# Side-chain recognition between a nanobody and UPF0102 protein Dform_00988

The target is UPF0102 protein Dform_00988: MNKQQTGRLAEVIAREYLEKEGFRIKTTNWRCRESEIDIIAEQNGETVFVEVRAKSSAEFGSPAESVTRCKQEKLIAAAERYVSESADPAMLWRIDFIGIEFTASGPRLDHIPNAVDAIE

The starting nanobody, numbered sequentially along its chain: EVQLVESGGGLVQPGRSLTLSCAASGFTFSLRTMGWYRQAPGKQRELVAAIRDDETRYADSVKGRFTISRDNAKNSIYLQMNSLRPEDTALYYCAAQHRRSTLIYWGQGTQVTVSS

The predicted pose of the binder on its target:
């Protein structure tokens, strides 16, 4: 499976996981000019912006360690743009990461809620 | 540290009113968004009312009955709840999000019970 196919499969797996966990999927692959958000969902009155990362088992650390500060800042900017353009009454939001590791025994999923804090 | 403290909950009869208060501490006061959310047993937490800058938003179920307000001098928000109904029974949470933070702060909640 090439990298595009792996990324698309990881997104499907992440979306199905989120639905099973009680999230309502609002949109996928939302884009603004300089940024993209993989999944936008809602749970418990919060809008949840989800970054999906596919990884090989041998070469990645935890999903939190694989996401750079630069990427985190782009995600924050995209989330703020979505909220400013949205008619959605829920004004609170957070960013979660989902890592999908493809192994010989199948995919393993790691969900890190609230994975992007504001400036530390 | 950031703290949100709710007060004003209680047991009331249908058709009566309550005012909830939430005091915020541990910020310089430039909170972007504050709001009231509620959770009834067995349900997900849901928006009741929120205020961001000058914009207010309300859940459809409370429009015309509830009013959110904010007093920046006191670092507080309020929820005036009129014409209360049994379905308004829930644990009511204060929530806040700082302008530069993705972290959402939640209070511990204040119980509102509307029953004969």
């Amino acid at each position: 499976m090439n990298k595009q196919q792996t990324g698309r499969l990881a997104e499907v797996i992440a979306r199905e996981y989120l639905e099973k966990e009680g999230f309502r999927i609002k949109t996928t692959n939302w884009r603004c000019r300089e940024s993209e958000i993989d999944i936008i969902a809602e749970q418990n009155g919060e809008t949840v912006f989800v970054e999906v990362r596919a990884k090989s088992s041998a070469e990645f650390g935890s999903p939190a360690e694989s996401v750079t500060r630069c990427k985190q800042e782009k995600l924050i900017a995209a989330a703020e743009r979505y909220v400013s353009e949205s008619a959605d009454p829920a004004m609170l939001w957070r960013i979660d990461f989902i890592g999908i590791e493809f192994t010989a025994s199948g995919p393993r999923l790691d969900h890190i809620p609230n994975a992007v804090d504001a400036i530390e | 540290e950031v703290q949100l403290v709710e007060s004003g909950g209680g047991l009331v009869q249908p058709g009566r009113s309550l005012t909830l208060s939430c005091a915020a501490s541990g910020f310089t006061f430039s909170l972007r968004t504050m709001g009231w959310y509620r959770q009834a047993p067995g349900k997900q937490r849901e928006l009741v009312a929120a205020i961001r800058d000058d914009e207010t938003r309300y859940a459809d179920s409370v429009k015309g009955r509830f009013t959110i307000s904010r007093d920046n001098a006191k670092n507080s928000i309020y929820l005036q709840m009129n014409s209360l109904r049994p379905e308004d029974t829930a644990l009511y949470y204060c929530a806040a999000q700082h302008r530069r933070s993705t972290l959402i702060y939640w209070g511990q909640g204040t119980q509102v019970t509307v029953s004969s």

All structures and binding outcomes here are computer predictions, with nothing measured experimentally.

## 1. R57Y+S101K

With R57Y in CDR2 and S101K in CDR3, predicted affinity is lower, so the starting design remains the parent. There, Arg57 rests against target Asp88 and Ser101 grazes target Ala118. The variant cannot be placed reliably on the target, and the effects of its two substitutions cannot be separated.

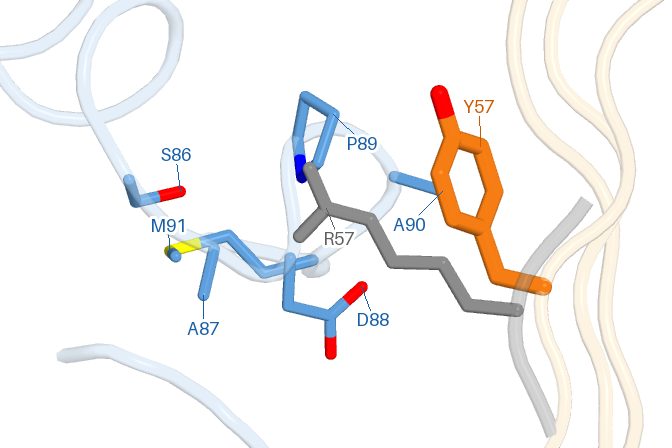
R57Y beside target Asp88, Pro89 and Ala90, with the old side chain gray, the new one orange and target residues blue. Dashes in these pictures mark polar contacts in a single prediction; the description keeps to bonds found in a majority of the models.

## 2. E55A

The CDR2 substitution E55A improves predicted binding, and this variant becomes the parent. Glu55 has no stable partner, whereas Ala55 lies against target Pro89. A methyl group plausibly suits that nonpolar ring better than a carboxylate, which is costly to strip of water. Among other adjustments, binder Arg57 gains a salt bridge to target Glu42.

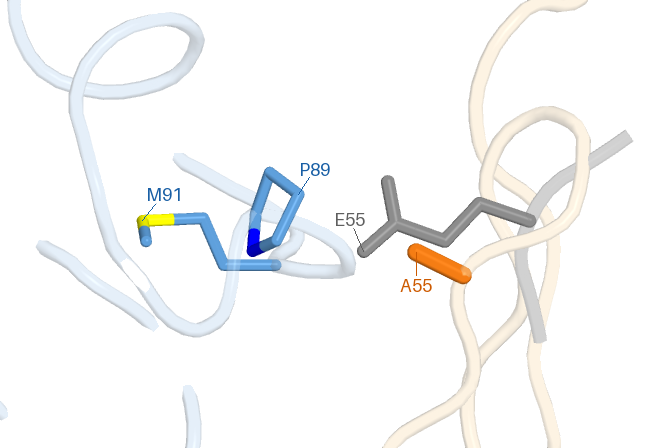
E55A with target Pro89 and Met91.

## 3. R32Y

Computed binding goes up sharply with R32Y in CDR1, and the substitution is carried forward. Arg32 pairs with target Glu80 in the starting design but has no lasting contact in the parent, and Tyr32 makes none either. Direct contacts therefore leave the gain unexplained. The effect may be indirect: binder Tyr37 gains a hydrogen bond to target Glu46, and binder Arg57 bonds to the backbone of target Asp88 and Ala90.

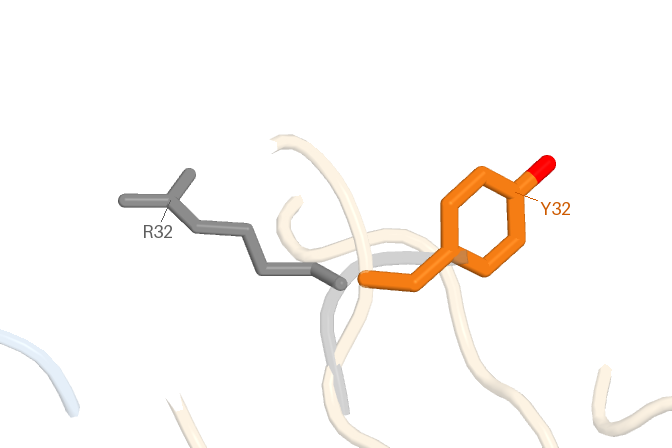
R32Y, with no target residue near enough to draw.

## 4. T33S

T33S in CDR1 has a strongly negative predicted effect. Thr33 sits against target Ala90 and Leu92. Serine still touches Leu92 but trades Ala90 for target Met91, forming a hydrogen bond to its backbone. The new bond apparently cannot make up for threonine's methyl group and branched shape, and Thr33 stays.

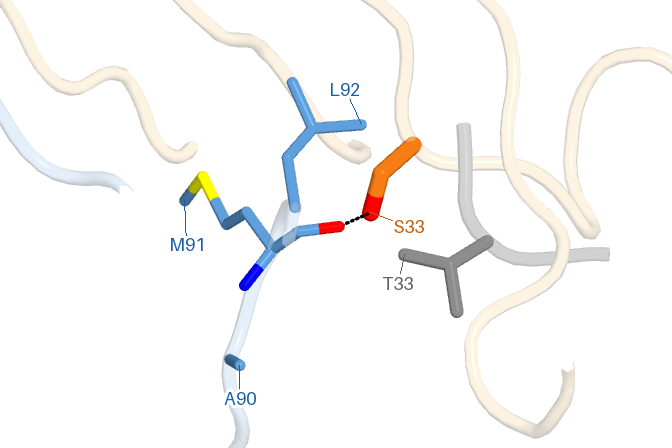
T33S with target Ala90, Met91 and Leu92.

## 5. R52H

The CDR2 variant R52H is predicted to bind worse and is set aside. Arg52 lies along target Pro89 and Ala90 and forms a salt bridge with target Glu80. Histidine, shorter and mostly neutral, keeps only the Ala90 contact, suggesting that a long, flexible, cationic side chain fits here better.

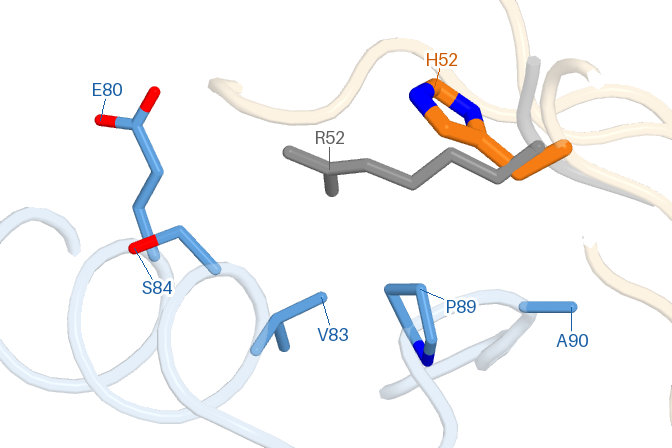
R52H with target Glu80, Pro89 and Ala90.

## 6. T102L

Predicted binding is greatly reduced by T102L in CDR3, so the parent stands. Thr102 nestles among target Ile76, Trp93, Ile95 and Val116 and hydrogen-bonds to the target backbone at Val116 and Ala118. Leucine gives up those bonds, keeps the nonpolar neighbours and also reaches target Arg94. Although the patch is hydrophobic, it may accommodate only a compact residue well.

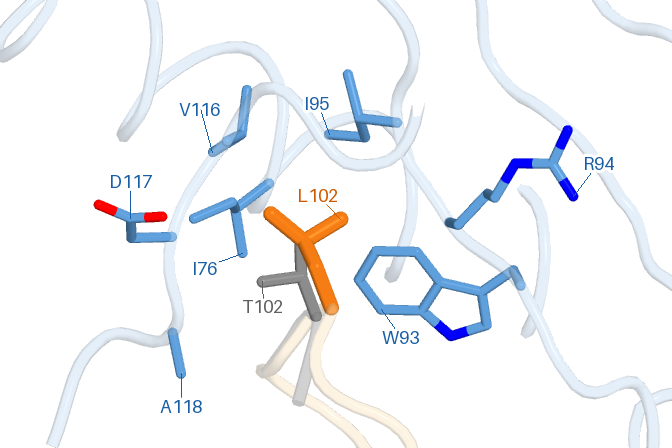
T102L with target Ile76, Trp93, Arg94, Ile95 and Val116.

## 7. Q97H

Q97H in CDR3 gives much lower predicted affinity and is not kept. Gln97 contacts target Leu92 and Trp93 and forms a hydrogen bond with the Trp93 backbone. The variant has no dependable binding arrangement. Histidine can also form hydrogen bonds, but its rigid ring probably cannot reproduce the reach and angle of the amide.

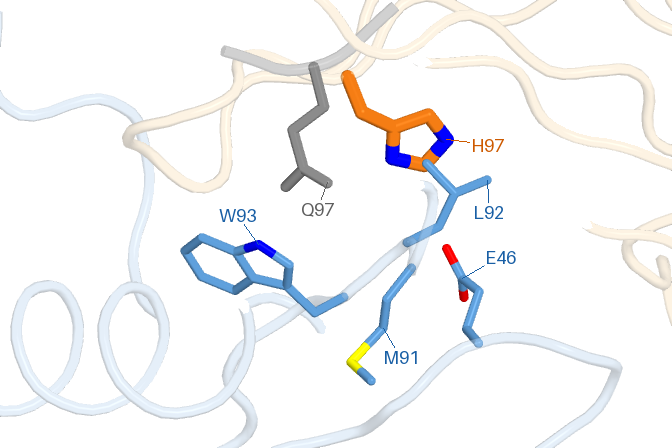
Q97H with target Glu46, Met91, Leu92 and Trp93.

## 8. T33N

With T33N in CDR1, computed binding goes down steeply, and threonine is retained. Asn33 hydrogen-bonds to the backbone of target Met91 but loses threonine's packing against target Ala90 and Leu92. Serine and asparagine thus find the same polar partner and both fare poorly, which points to shape and nonpolar surface as the needs of this position.

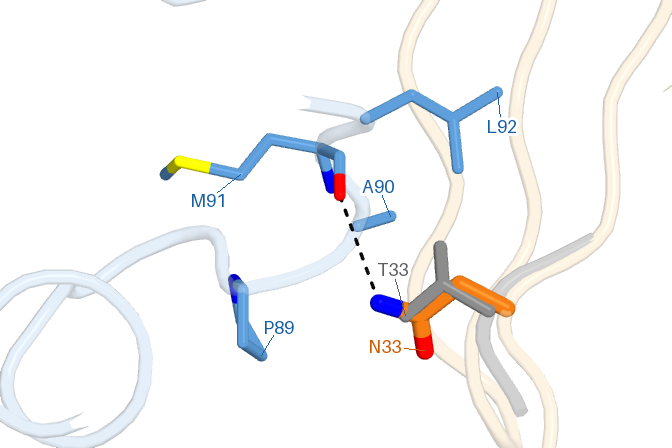
T33N with target Pro89, Ala90, Met91 and Leu92.

## 9. R100T+T102P

The predicted effect of R100T+T102P, both in CDR3, is positive, and the pair enters the parent. Thr100 lies against target Glu80, as arginine did. Pro102 keeps target Ile76, Trp93 and Val116 as neighbours, leaves Ile95, and adds packing against Asp117 and Ala118.

Proline lacks the hydrogen bonds of Thr102, so these appear dispensable. Its compact ring may fit the patch while stiffening the loop, although neither substitution can be credited alone.

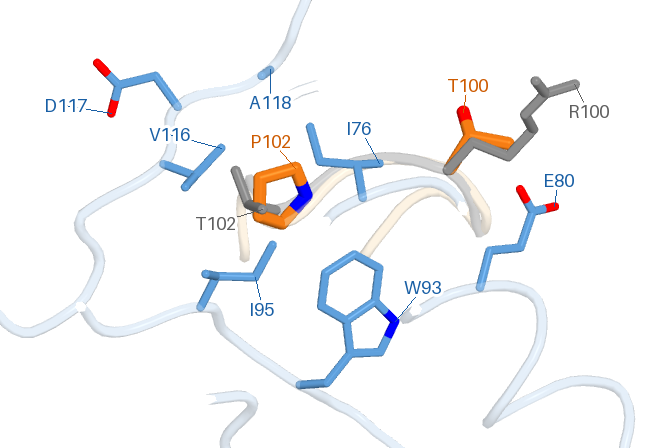
R100T+T102P with target Ile76, Glu80, Trp93, Val116 and Ala118.

## 10. S101P

S101P in CDR3 is predicted to bind far worse than the parent and is dropped. Ser101 only brushes target Trp93 and Ala118. Pro101 packs against Ala118, but binder Pro102 loses its own contact there, and binder Tyr37 loses its hydrogen bond to target Glu46. Two consecutive prolines may force the loop into a less suitable shape.

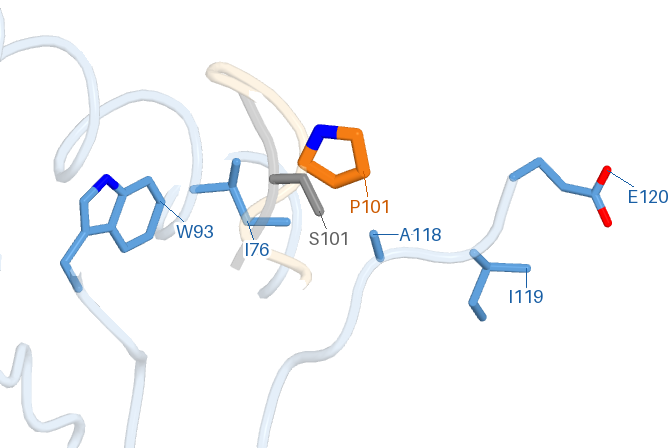
S101P with target Ile76, Trp93 and Ala118.

## 11. A95L

Predicted affinity is much lower with A95L, at the base of CDR3, so alanine stays. Ala95 scarcely reaches target Leu92, whereas leucine packs against it. Meanwhile, binder Arg57 exchanges its hydrogen bonds to the target backbone at Asp88 and Ala90 for one at Gly45. The added bulk may disturb how the surrounding surfaces meet.

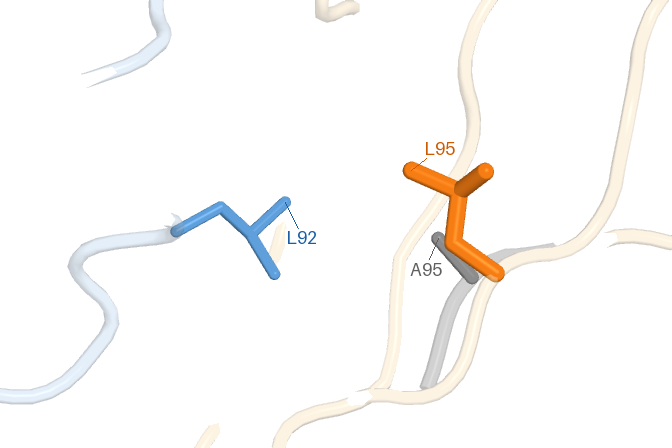
A95L with target Leu92.

## 12. A50I+P102F

Combining A50I in CDR2 with P102F in CDR3 reduces predicted binding severely, and neither is kept. Ala50 contacts target Ala90, while Ile50 meets target Gly45, Met91 and Leu92. Phe102 retains proline's partners and adds target Glu80, Arg94 and Ile95.

The nanobody shifts, and its framework residues Gln44, Glu46 and Leu47 lose interactions with target Asn44. The larger side chains seem to gain local contact at the expense of overall fit, though their separate shares are unknown.

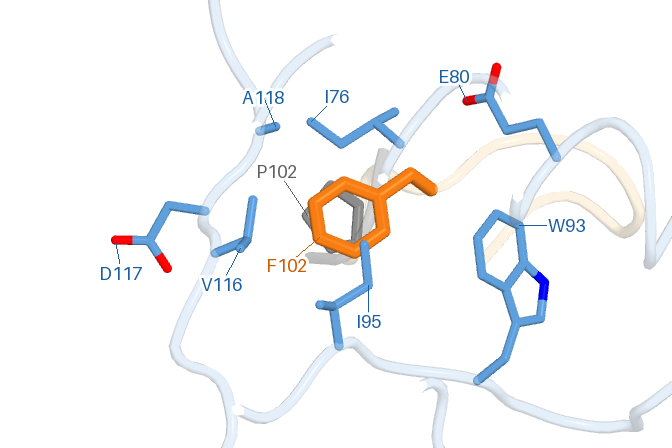
P102F with target Ile76, Glu80, Trp93, Ile95 and Val116.

## 13. Q97W

For Q97W in CDR3, the predicted effect is strongly negative, leaving the parent in place. No reliable complex emerges, so new contacts cannot be assigned. The indole is probably too bulky for the place where glutamine lies against target Leu92 and bonds to the backbone of target Trp93.

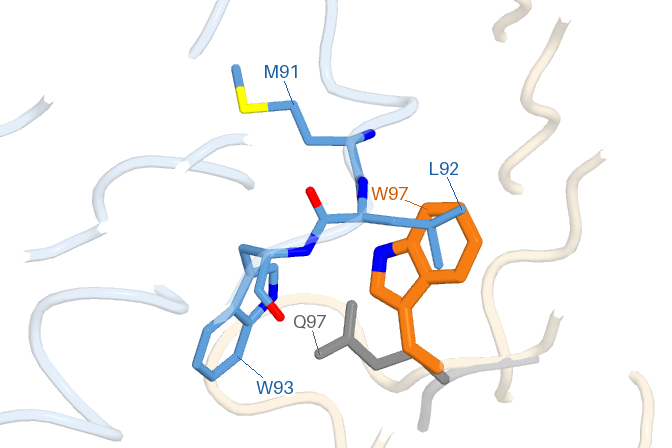
Q97W laid onto the parent's pose, with target Met91, Leu92 and Trp93.

## 14. Q97G+I104T

Computed binding falls a long way with the CDR3 pair Q97G+I104T, which is discarded. Glycine removes the side chain that engages target Leu92 and Trp93, while threonine replaces an isoleucine that only skims these residues and target Glu46. The variant's placement is uncertain. Loss of Gln97 is a plausible cause, given the other substitutions there, but I104T may contribute.

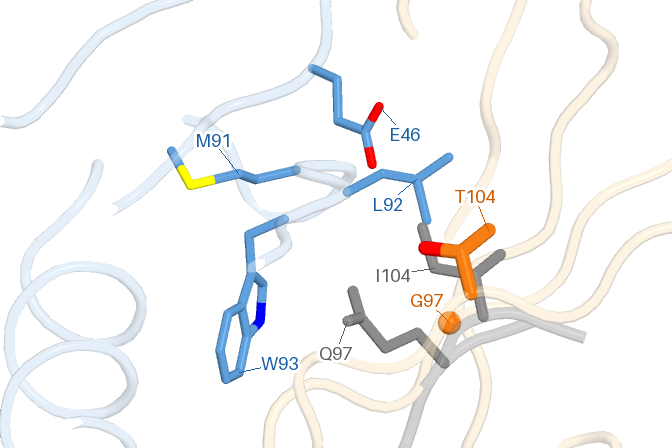
Q97G+I104T with target Glu46, Met91, Leu92 and Trp93.

## 15. R52Y

R52Y in CDR2 lowers predicted affinity, and arginine is retained. Both side chains rest on target Pro89 and Ala90, and Arg52 has no salt bridge in this parent, so local contacts do not explain the difference. As with histidine, a ring here may unsettle other residues: binder Arg57 again loses its hydrogen bonds to the backbone of target Asp88 and Ala90.

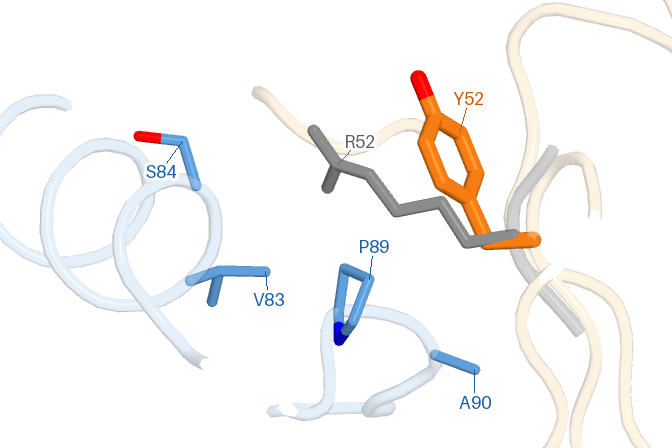
R52Y with target Val83, Ser84, Pro89 and Ala90.

## 16. R57W

Predicted binding is essentially unchanged by R57W in CDR2, and the parent is kept. Arg57 forms salt bridges with target Glu42 and Asp88 and bonds to the target backbone at Asp88 and Ala90, but sits near the positive charge of target Lys26. Tryptophan instead lies against target Gly45 and Ala90, while binder Leu47 gains contact with target Leu92.

New packing and relief of repulsion may offset the lost polar interactions. This cautions against blaming earlier declines on the hydrogen bonds of Arg57 alone.

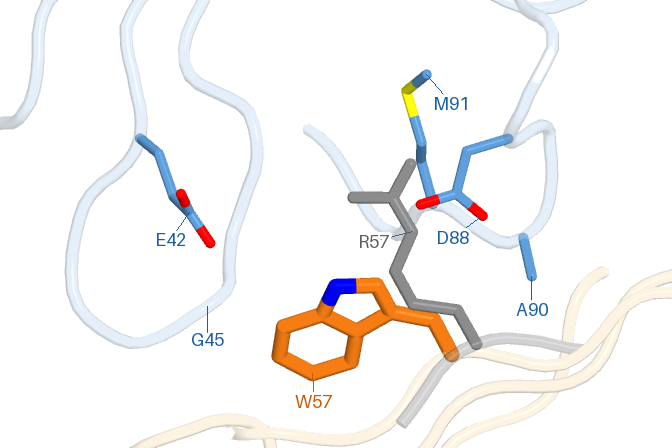
R57W with target Glu42, Gly45, Asp88, Ala90 and Met91.

## The preferred design and what the target wants

The best-ranked design carries R32Y+E55A+R100T+T102P and is predicted to bind far better than the start, with a confidently modelled interface.

Its sequence is: EVQLVESGGGLVQPGRSLTLSCAASGFTFSLYTMGWYRQAPGKQRELVAAIRDDATRYADSVKGRFTISRDNAKNSIYLQMNSLRPEDTALYYCAAQHRTSPLIYWGQGTQVTVSS

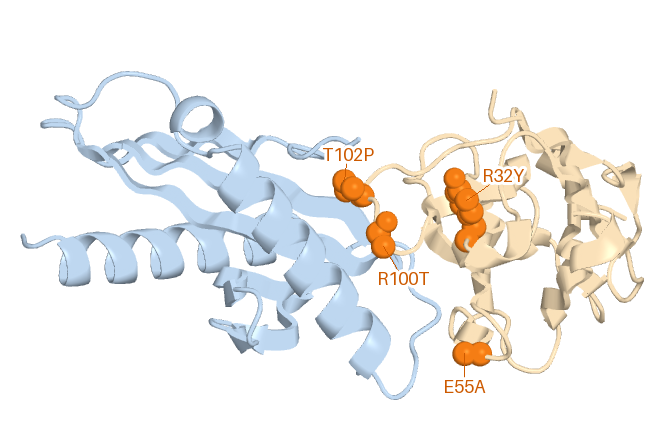
The final complex, with the target pale blue, the binder pale orange and side chains that differ from the start as orange spheres.

The predictions favor a binder that fits closely along target Asp88 to Trp93. On the binder, this means glutamine at 97 to reach the target backbone, threonine at 33 and a small alanine at 95 beside target Leu92, and arginine at 52 and alanine at 55 against target Pro89. Framework Tyr37, Gln44 and Leu47 add hydrogen bonds to target Glu46 and Asn44. Binder position 57 accepts arginine or tryptophan, and tyrosine is favored over arginine at 32 despite making no steady contact.

In CDR3, the predictions prefer a compact residue at 102 against target Ile76, Trp93 and Val116, best of all proline accompanied by binder Thr100 and Ser101. They disfavor extra bulk at 95 or 102, a second proline at 101, rings at 52, serine or asparagine at 33, and each tested replacement of Gln97. Added contact appears to help only when it preserves the fit of the rest of the interface.